Student: The target is a bacterial alpha/beta fold hydrolase.

Target sequence: MTRIFLHGLDSSSKGRKAQYFHLNFAGMLTPDFTGDLENRLTRLREILPESGELIMVGSSFGGLMAAIYALEWPDRLNKLILLAPALNFPGFSAWQGRTSQVPTSLFIGRHDTVTPPGPVVAAAKAAFPTLTVSLLDDDHLLSRSFQQLDWPALLHI

Starting minibinder: SLTKEENYEALVKRMMRLKKKYGKPDVVSKHLLAYALAGAIEDYYDKVLEALYPKAKEIFDEFVK

Folding the sequences together gives this model.
Amino acid sequence: MTRIFLHGLDSSSKGRKAQYFHLNFAGMLTPDFTGDLENRLTRLREILPESGELIMVGSSFGGLMAAIYALEWPDRLNKLILLAPALNFPGFSAWQGRTSQVPTSLFIGRHDTVTPPGPVVAAAKAAFPTLTVSLLDDDHLLSRSFQQLDWPALLHI
Amino acid sequence: SLTKEENYEALVKRMMRLKKKYGKPDVVSKHLLAYALAGAIEDYYDKVLEALYPKAKEIFDEFVK
């Protein structure tokens, strides 16, 4: 089982969420990504094993990367976890009409003004028919909720 | 290693650089700027928050007098 976390734009492996996964779950991958979306997706494909069970967690711009990867390879992921994903990014329109049956858990803040829940949840429902949505009393960083989520259960530990 | 105040100053400088990089008026740049500012804040979250706590406590104590 490979577990990986994808950080947001201008965040890093040193950010709050990446450090949480790195320190609390042995072997969980928290790589650094730089450059534009294409560069990041290319690096993601290079990091991941070609086969085996895979759980992917993506936050914000990393959530956009995770969603695109899941749609590009609709049978690859065992589970997708999206934290305030940037599915409102105009470039995501290129992936409209594609779907994946991957079990997906979406967590998003009710007060999120960066990735507003209305359009983002609509985009996620269209792309991932097997979806659980948690609308949290929180902001874009999930400042109140992130560490309170049952990560061992979510990550199948 | 940097103090909390130095980290705050570094965050502000980084946000100003991001505004230069993504501050164009087009729709794509506006989204990228918002995502990037949030990411920068996340990287500095634990480095900056403690520096502000003594000030916030002073304000709270004065309010409840």

All structures and binding changes here are computed predictions, with no measurement to confirm them. What do the binder substitutions Y35S, A36K and D46G do?

Tutor: Predicted binding is greatly reduced, and no reliable pose emerges. Serine removes a ring nestled among the target's L9, F61, F89 and V114, while lysine puts a long, charged chain beside L9. Either seems more costly than losing D46's marginal contact with target R16.

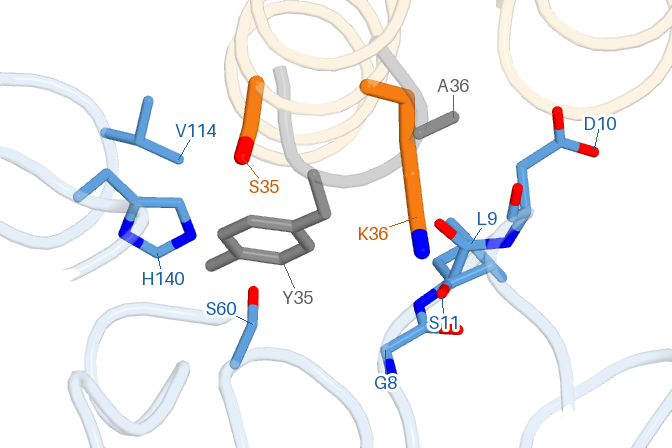
Y35S and A36K overlaid on the earlier pose near target L9, D10 and V114, with old side chains gray, new ones orange and target residues blue. Here and below, any dashes link polar atoms that lie close in one sampled model; a bond that most other predictions lack is treated as absent in the text.

Student: What about A36D with E42Y?

Tutor: This variant comes out far behind in the prediction, without a dependable placement. Aspartate brings charge to a hydrophobic contact with target L9, and tyrosine cannot keep E42's salt bridge to target K17. Both could contribute.

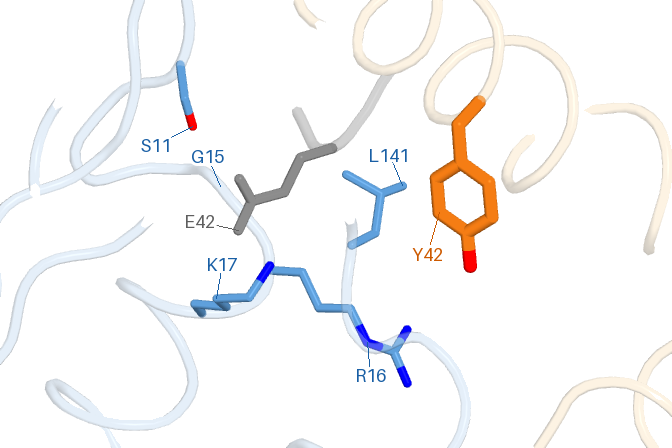
E42Y overlaid on the earlier pose near target R16, K17 and L141.

Student: And E42Y with Y22W and L32M?

Tutor: The modelled interface deteriorates sharply, so the starting sequence remains the working design. The pose is uncertain, but besides giving up that salt bridge, the variant reshapes two side chains that rested against target L9.

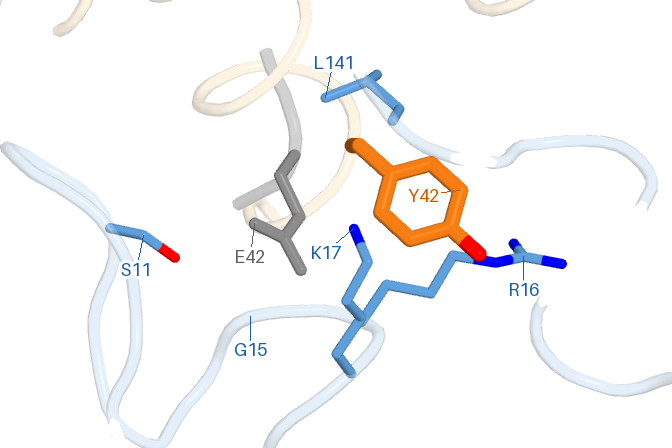
E42Y superimposed on the earlier pose beside target G15, R16 and K17.

Student: How do V28E and G39D fare?

Tutor: Predicted binding is greatly improved, and this becomes the working design. G39 only grazed target D10 and S11. Aspartate fits against G8, D10 and S11 and hydrogen-bonds to the backbone of L9 and D10. Backbone amides suit a carboxylate, so this probably drives the gain, though the substitutions are not separated. E28 keeps valine's contact with target F89 but drops P90. Binder A36 also loses target L9, and D43 its hydrogen bond to target S11.

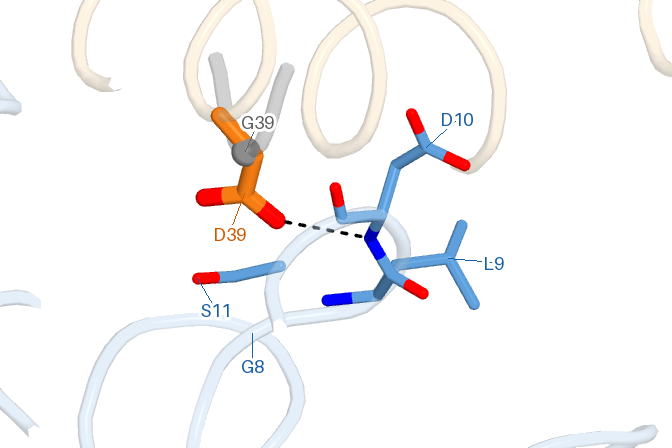
G39D with target G8, L9, D10 and S11.

Student: What happens with V27E, D46F and L52D?

Tutor: The variant comes out ahead in the prediction, and all three carry forward. The contacts do not explain why: position 27 still skims target P90, position 46 lies against target R16 before and after, and position 52 has no lasting target contact.

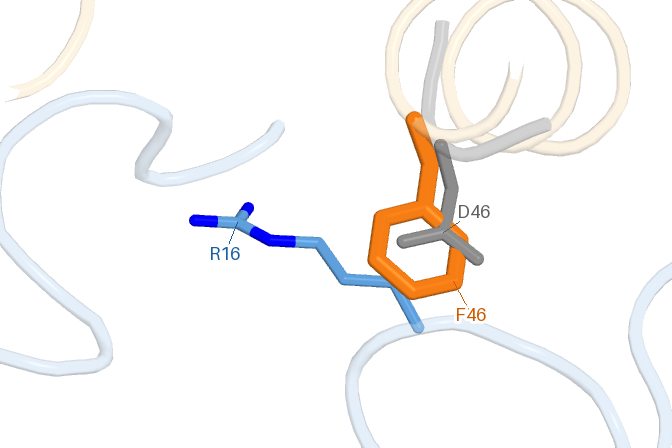
D46F beside target R16.

Student: What about A38I, F63E and K65Q?

Tutor: They are computed to be strongly unfavorable. A38 sat at the fringe of target V114, H140 and L141. Isoleucine presses against V114 and the binder shifts, losing H31's hydrogen bond to the target's N88 backbone and E42's salt bridge to target R16. Crowding at 38 is a plausible cause, although the other two substitutions, away from the interface, might affect the fold.

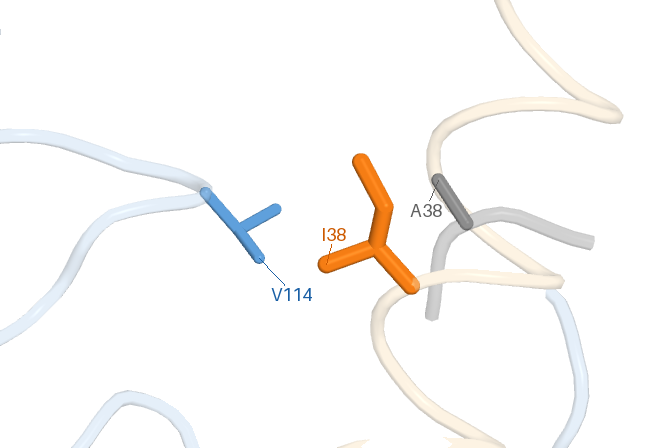
A38I beside target V114, with the old binder overlaid on the new pose.

Student: And L32I, A36I and F46L?

Tutor: Predicted binding falls steeply, leaving the pose unresolved. L32 lay against target L9, F61 and F89, A36 against D10, and F46 against R16. Hydrophobic character is preserved, so shape may be the problem: isoleucine branches close to the backbone and could fit poorly on this helix face.

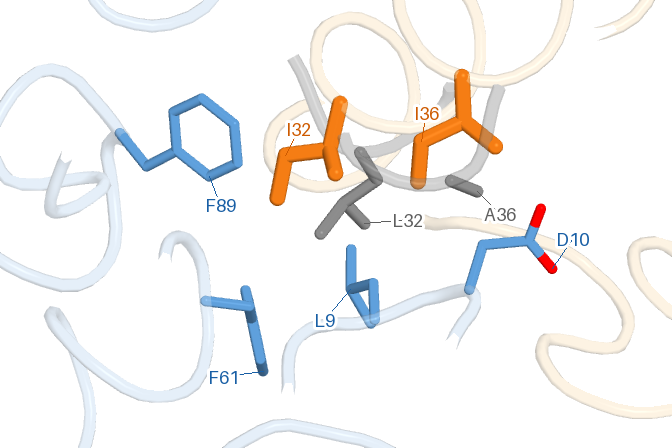
L32I and A36I with target L9, D10, F61 and F89.

Student: What do E42D and F63I do?

Tutor: Predicted binding is essentially unchanged, so neither is kept. In the working design, E42 forms salt bridges with target R16 and K17. The shorter aspartate retains the R16 bridge and the contact with target L141, suggesting that either acid can serve. Binder F46 gains contacts with target G15 and Q19, while position 63 stays off the interface.

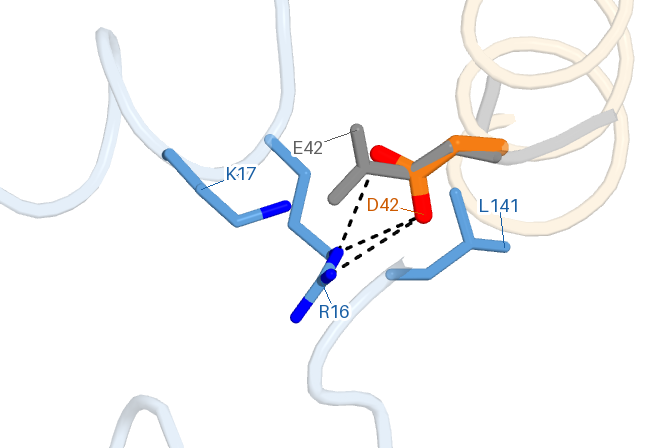
E42D with target R16, K17 and L141.

Student: How about Y35F with F63I?

Tutor: The prediction is about level, and the working design stays. Phenylalanine loses tyrosine's hydrogen bonds to target N88 and the F89 backbone but keeps the same neighbors, including L9, F61, A86 and V114. The ring's fit in this largely hydrophobic pocket therefore seems to matter more than the hydroxyl.

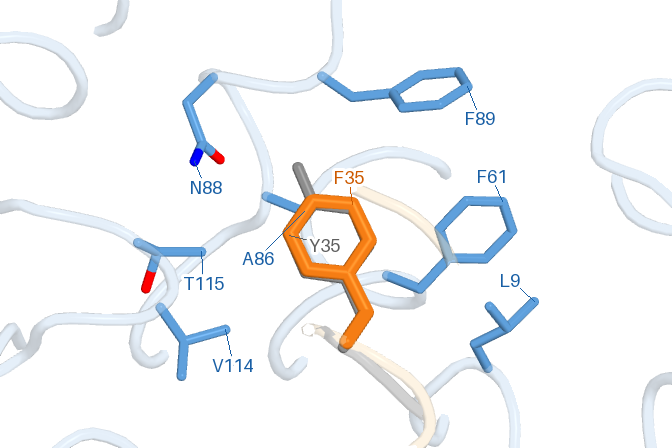
Y35F among target L9, F61, N88, F89 and V114.

Student: What follows from A36N, D39R and V64Q?

Tutor: The modelled interface deteriorates severely, with no trustworthy pose. Arginine is long, positive and unable to accept the backbone hydrogen bonds that D39 makes at target L9 and D10. Asparagine may also crowd D10, which A36 touched. V64 had no stable target contact.

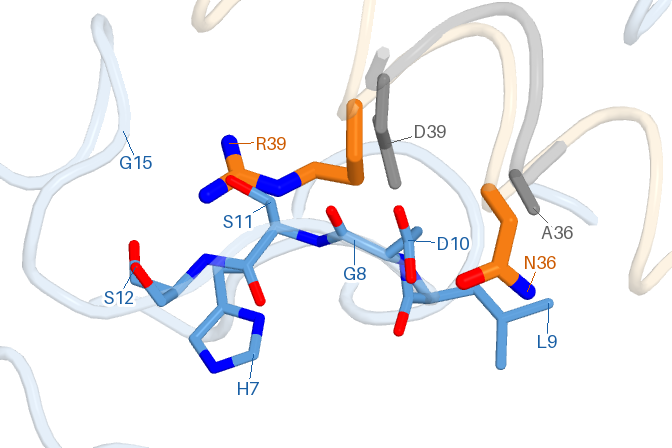
D39R and A36N overlaid on the earlier pose near target G8, L9, D10 and S11.

Student: And R14V, Y22M and A36V?

Tutor: This set lands far behind in the prediction and cannot be placed reliably. Valine cannot reproduce R14's salt bridge and backbone hydrogen bond to target D10. Removing Y22's ring from target L9 and enlarging A36 beside D10 may further disturb the hold on that loop.

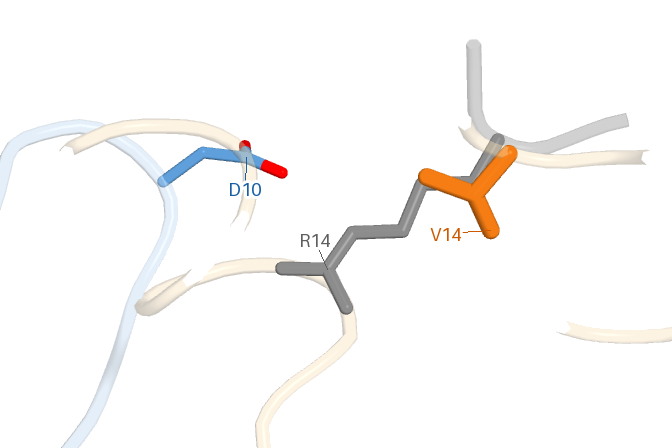
R14V overlaid on the earlier pose beside target D10.

Student: What about Y8F, A10E and L49P?

Tutor: The modelled interface improves, and all three join the working design. None of these binder positions contacts the target steadily, before or after. Elsewhere, A36 regains target L9 and binder F60 meets target V114. The effect may be indirect, perhaps through proline stiffening a binder loop, but no single substitution can be credited.

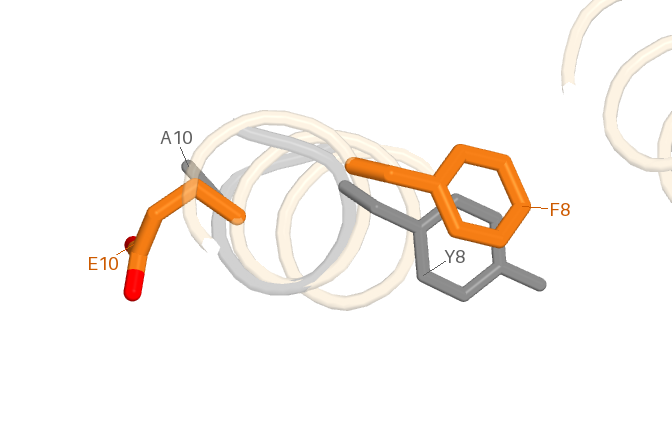
Y8F and A10E, with no target residue near enough to be drawn.

Student: How do Y22E, A38L and E42L fare?

Tutor: They are computed to be highly unfavorable, and the binder finds no convincing position. Glutamate replaces a ring against hydrophobic target L9, and leucine at 42 cannot pair with target R16 and K17. Position 38 also grows again near target V114, H140 and L141, where room may be scarce.

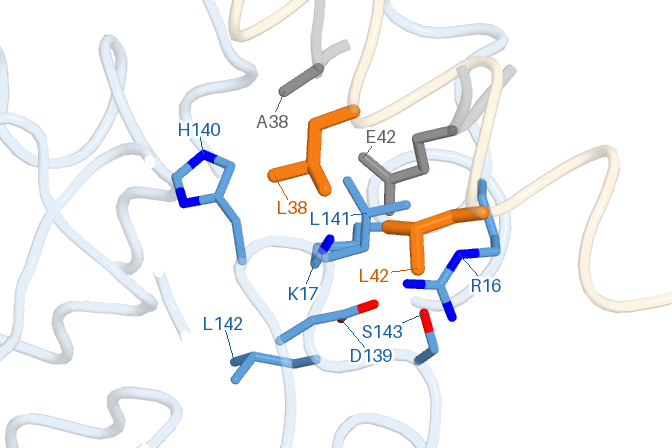
E42L and A38L overlaid on the earlier pose near target R16, K17, H140 and L141.

Student: What do D39A and Y53R do?

Tutor: Predicted binding is greatly reduced, with the pose in doubt. Alanine lacks the carboxylate that bonded to the backbone of target L9 and D10. Since Y53 had no persistent target contact, this supports a central role for D39, although Y53R could disturb the binder's own fold.

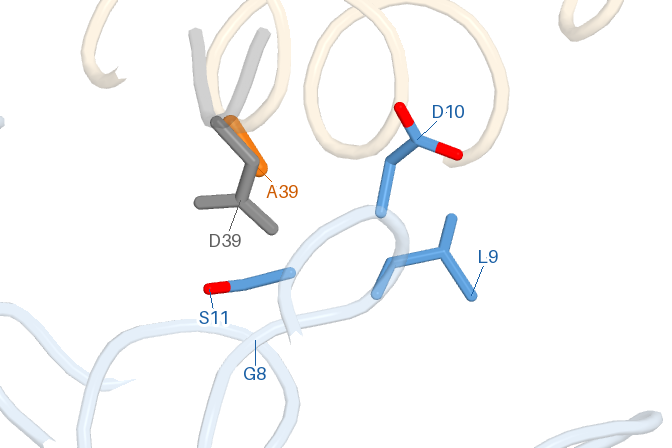
D39A overlaid on the earlier pose with target G8, L9, D10 and S11.

Student: And R14K, A36L and D43S?

Tutor: The variant trails far behind in the prediction, lacking a settled pose. Lysine keeps the charge but may not match arginine's hydrogen bonding to target D10, and leucine adds bulk where A36 met target L9. D43 only brushed target D10, S11, G15 and R16, making it a weaker suspect.

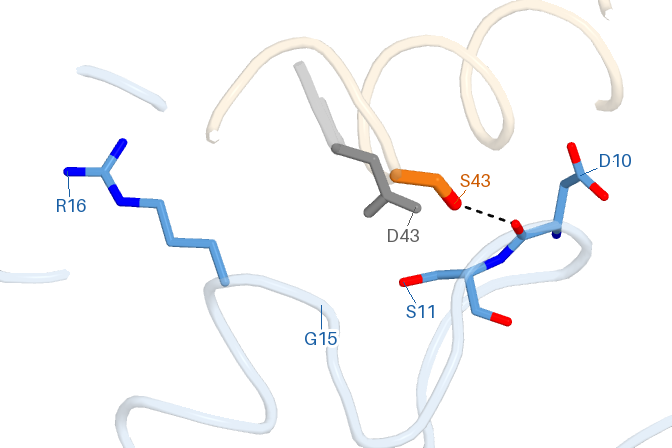
D43S with target D10, S11, G15 and R16.

Student: What about L18H, Y35M and A36Y?

Tutor: The modelled interface deteriorates drastically, and no clear arrangement emerges. Histidine alters L18's contact with target D10, methionine removes the ring from the pocket around target F61 and F89, and tyrosine probably overfills alanine's space beside target L9. Their effects cannot be separated.

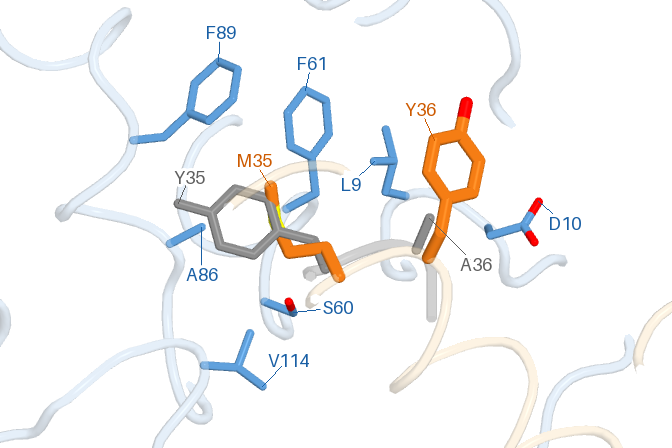
Y35M and A36Y with target L9, D10, F61, F89 and V114.

Student: Which design is best overall, and what does this target want?

Tutor: The design carrying Y8F, A10E, V27E, V28E, G39D, D46F, L49P and L52D comes out far ahead of the start in the prediction, with a confidently modelled interface.

Final sequence: SLTKEENFEELVKRMMRLKKKYGKPDEESKHLLAYALADAIEDYYFKVPEADYPKAKEIFDEFVK

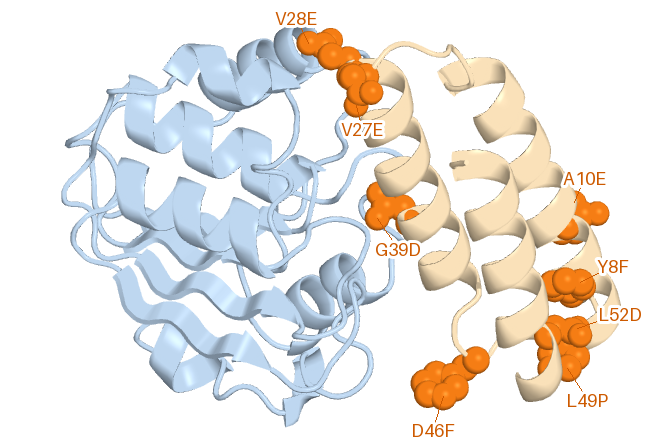
The final complex, with the target pale blue, the binder pale orange and side chains that differ from the start as orange spheres.

Tutor: The predictions favor a binder that grips the target's G8 to S11 loop, with aspartate at 39 bonding to its backbone, arginine at 14 pairing with D10, and L18 and Y22 resting alongside. They favor an aromatic ring at 35, tyrosine or phenylalanine, together with L32 against target L9, F61 and F89, while binder H31 bonds to the target's N88 backbone. Position 42 suits an acid facing target R16 and K17.

They also favor keeping alanine at 36 and 38: every variant enlarging either falls far behind, though always alongside other substitutions. With the same caution, avoid removing the acids at 39 and 42, the rings at 22 and 35, or the arginine at 14.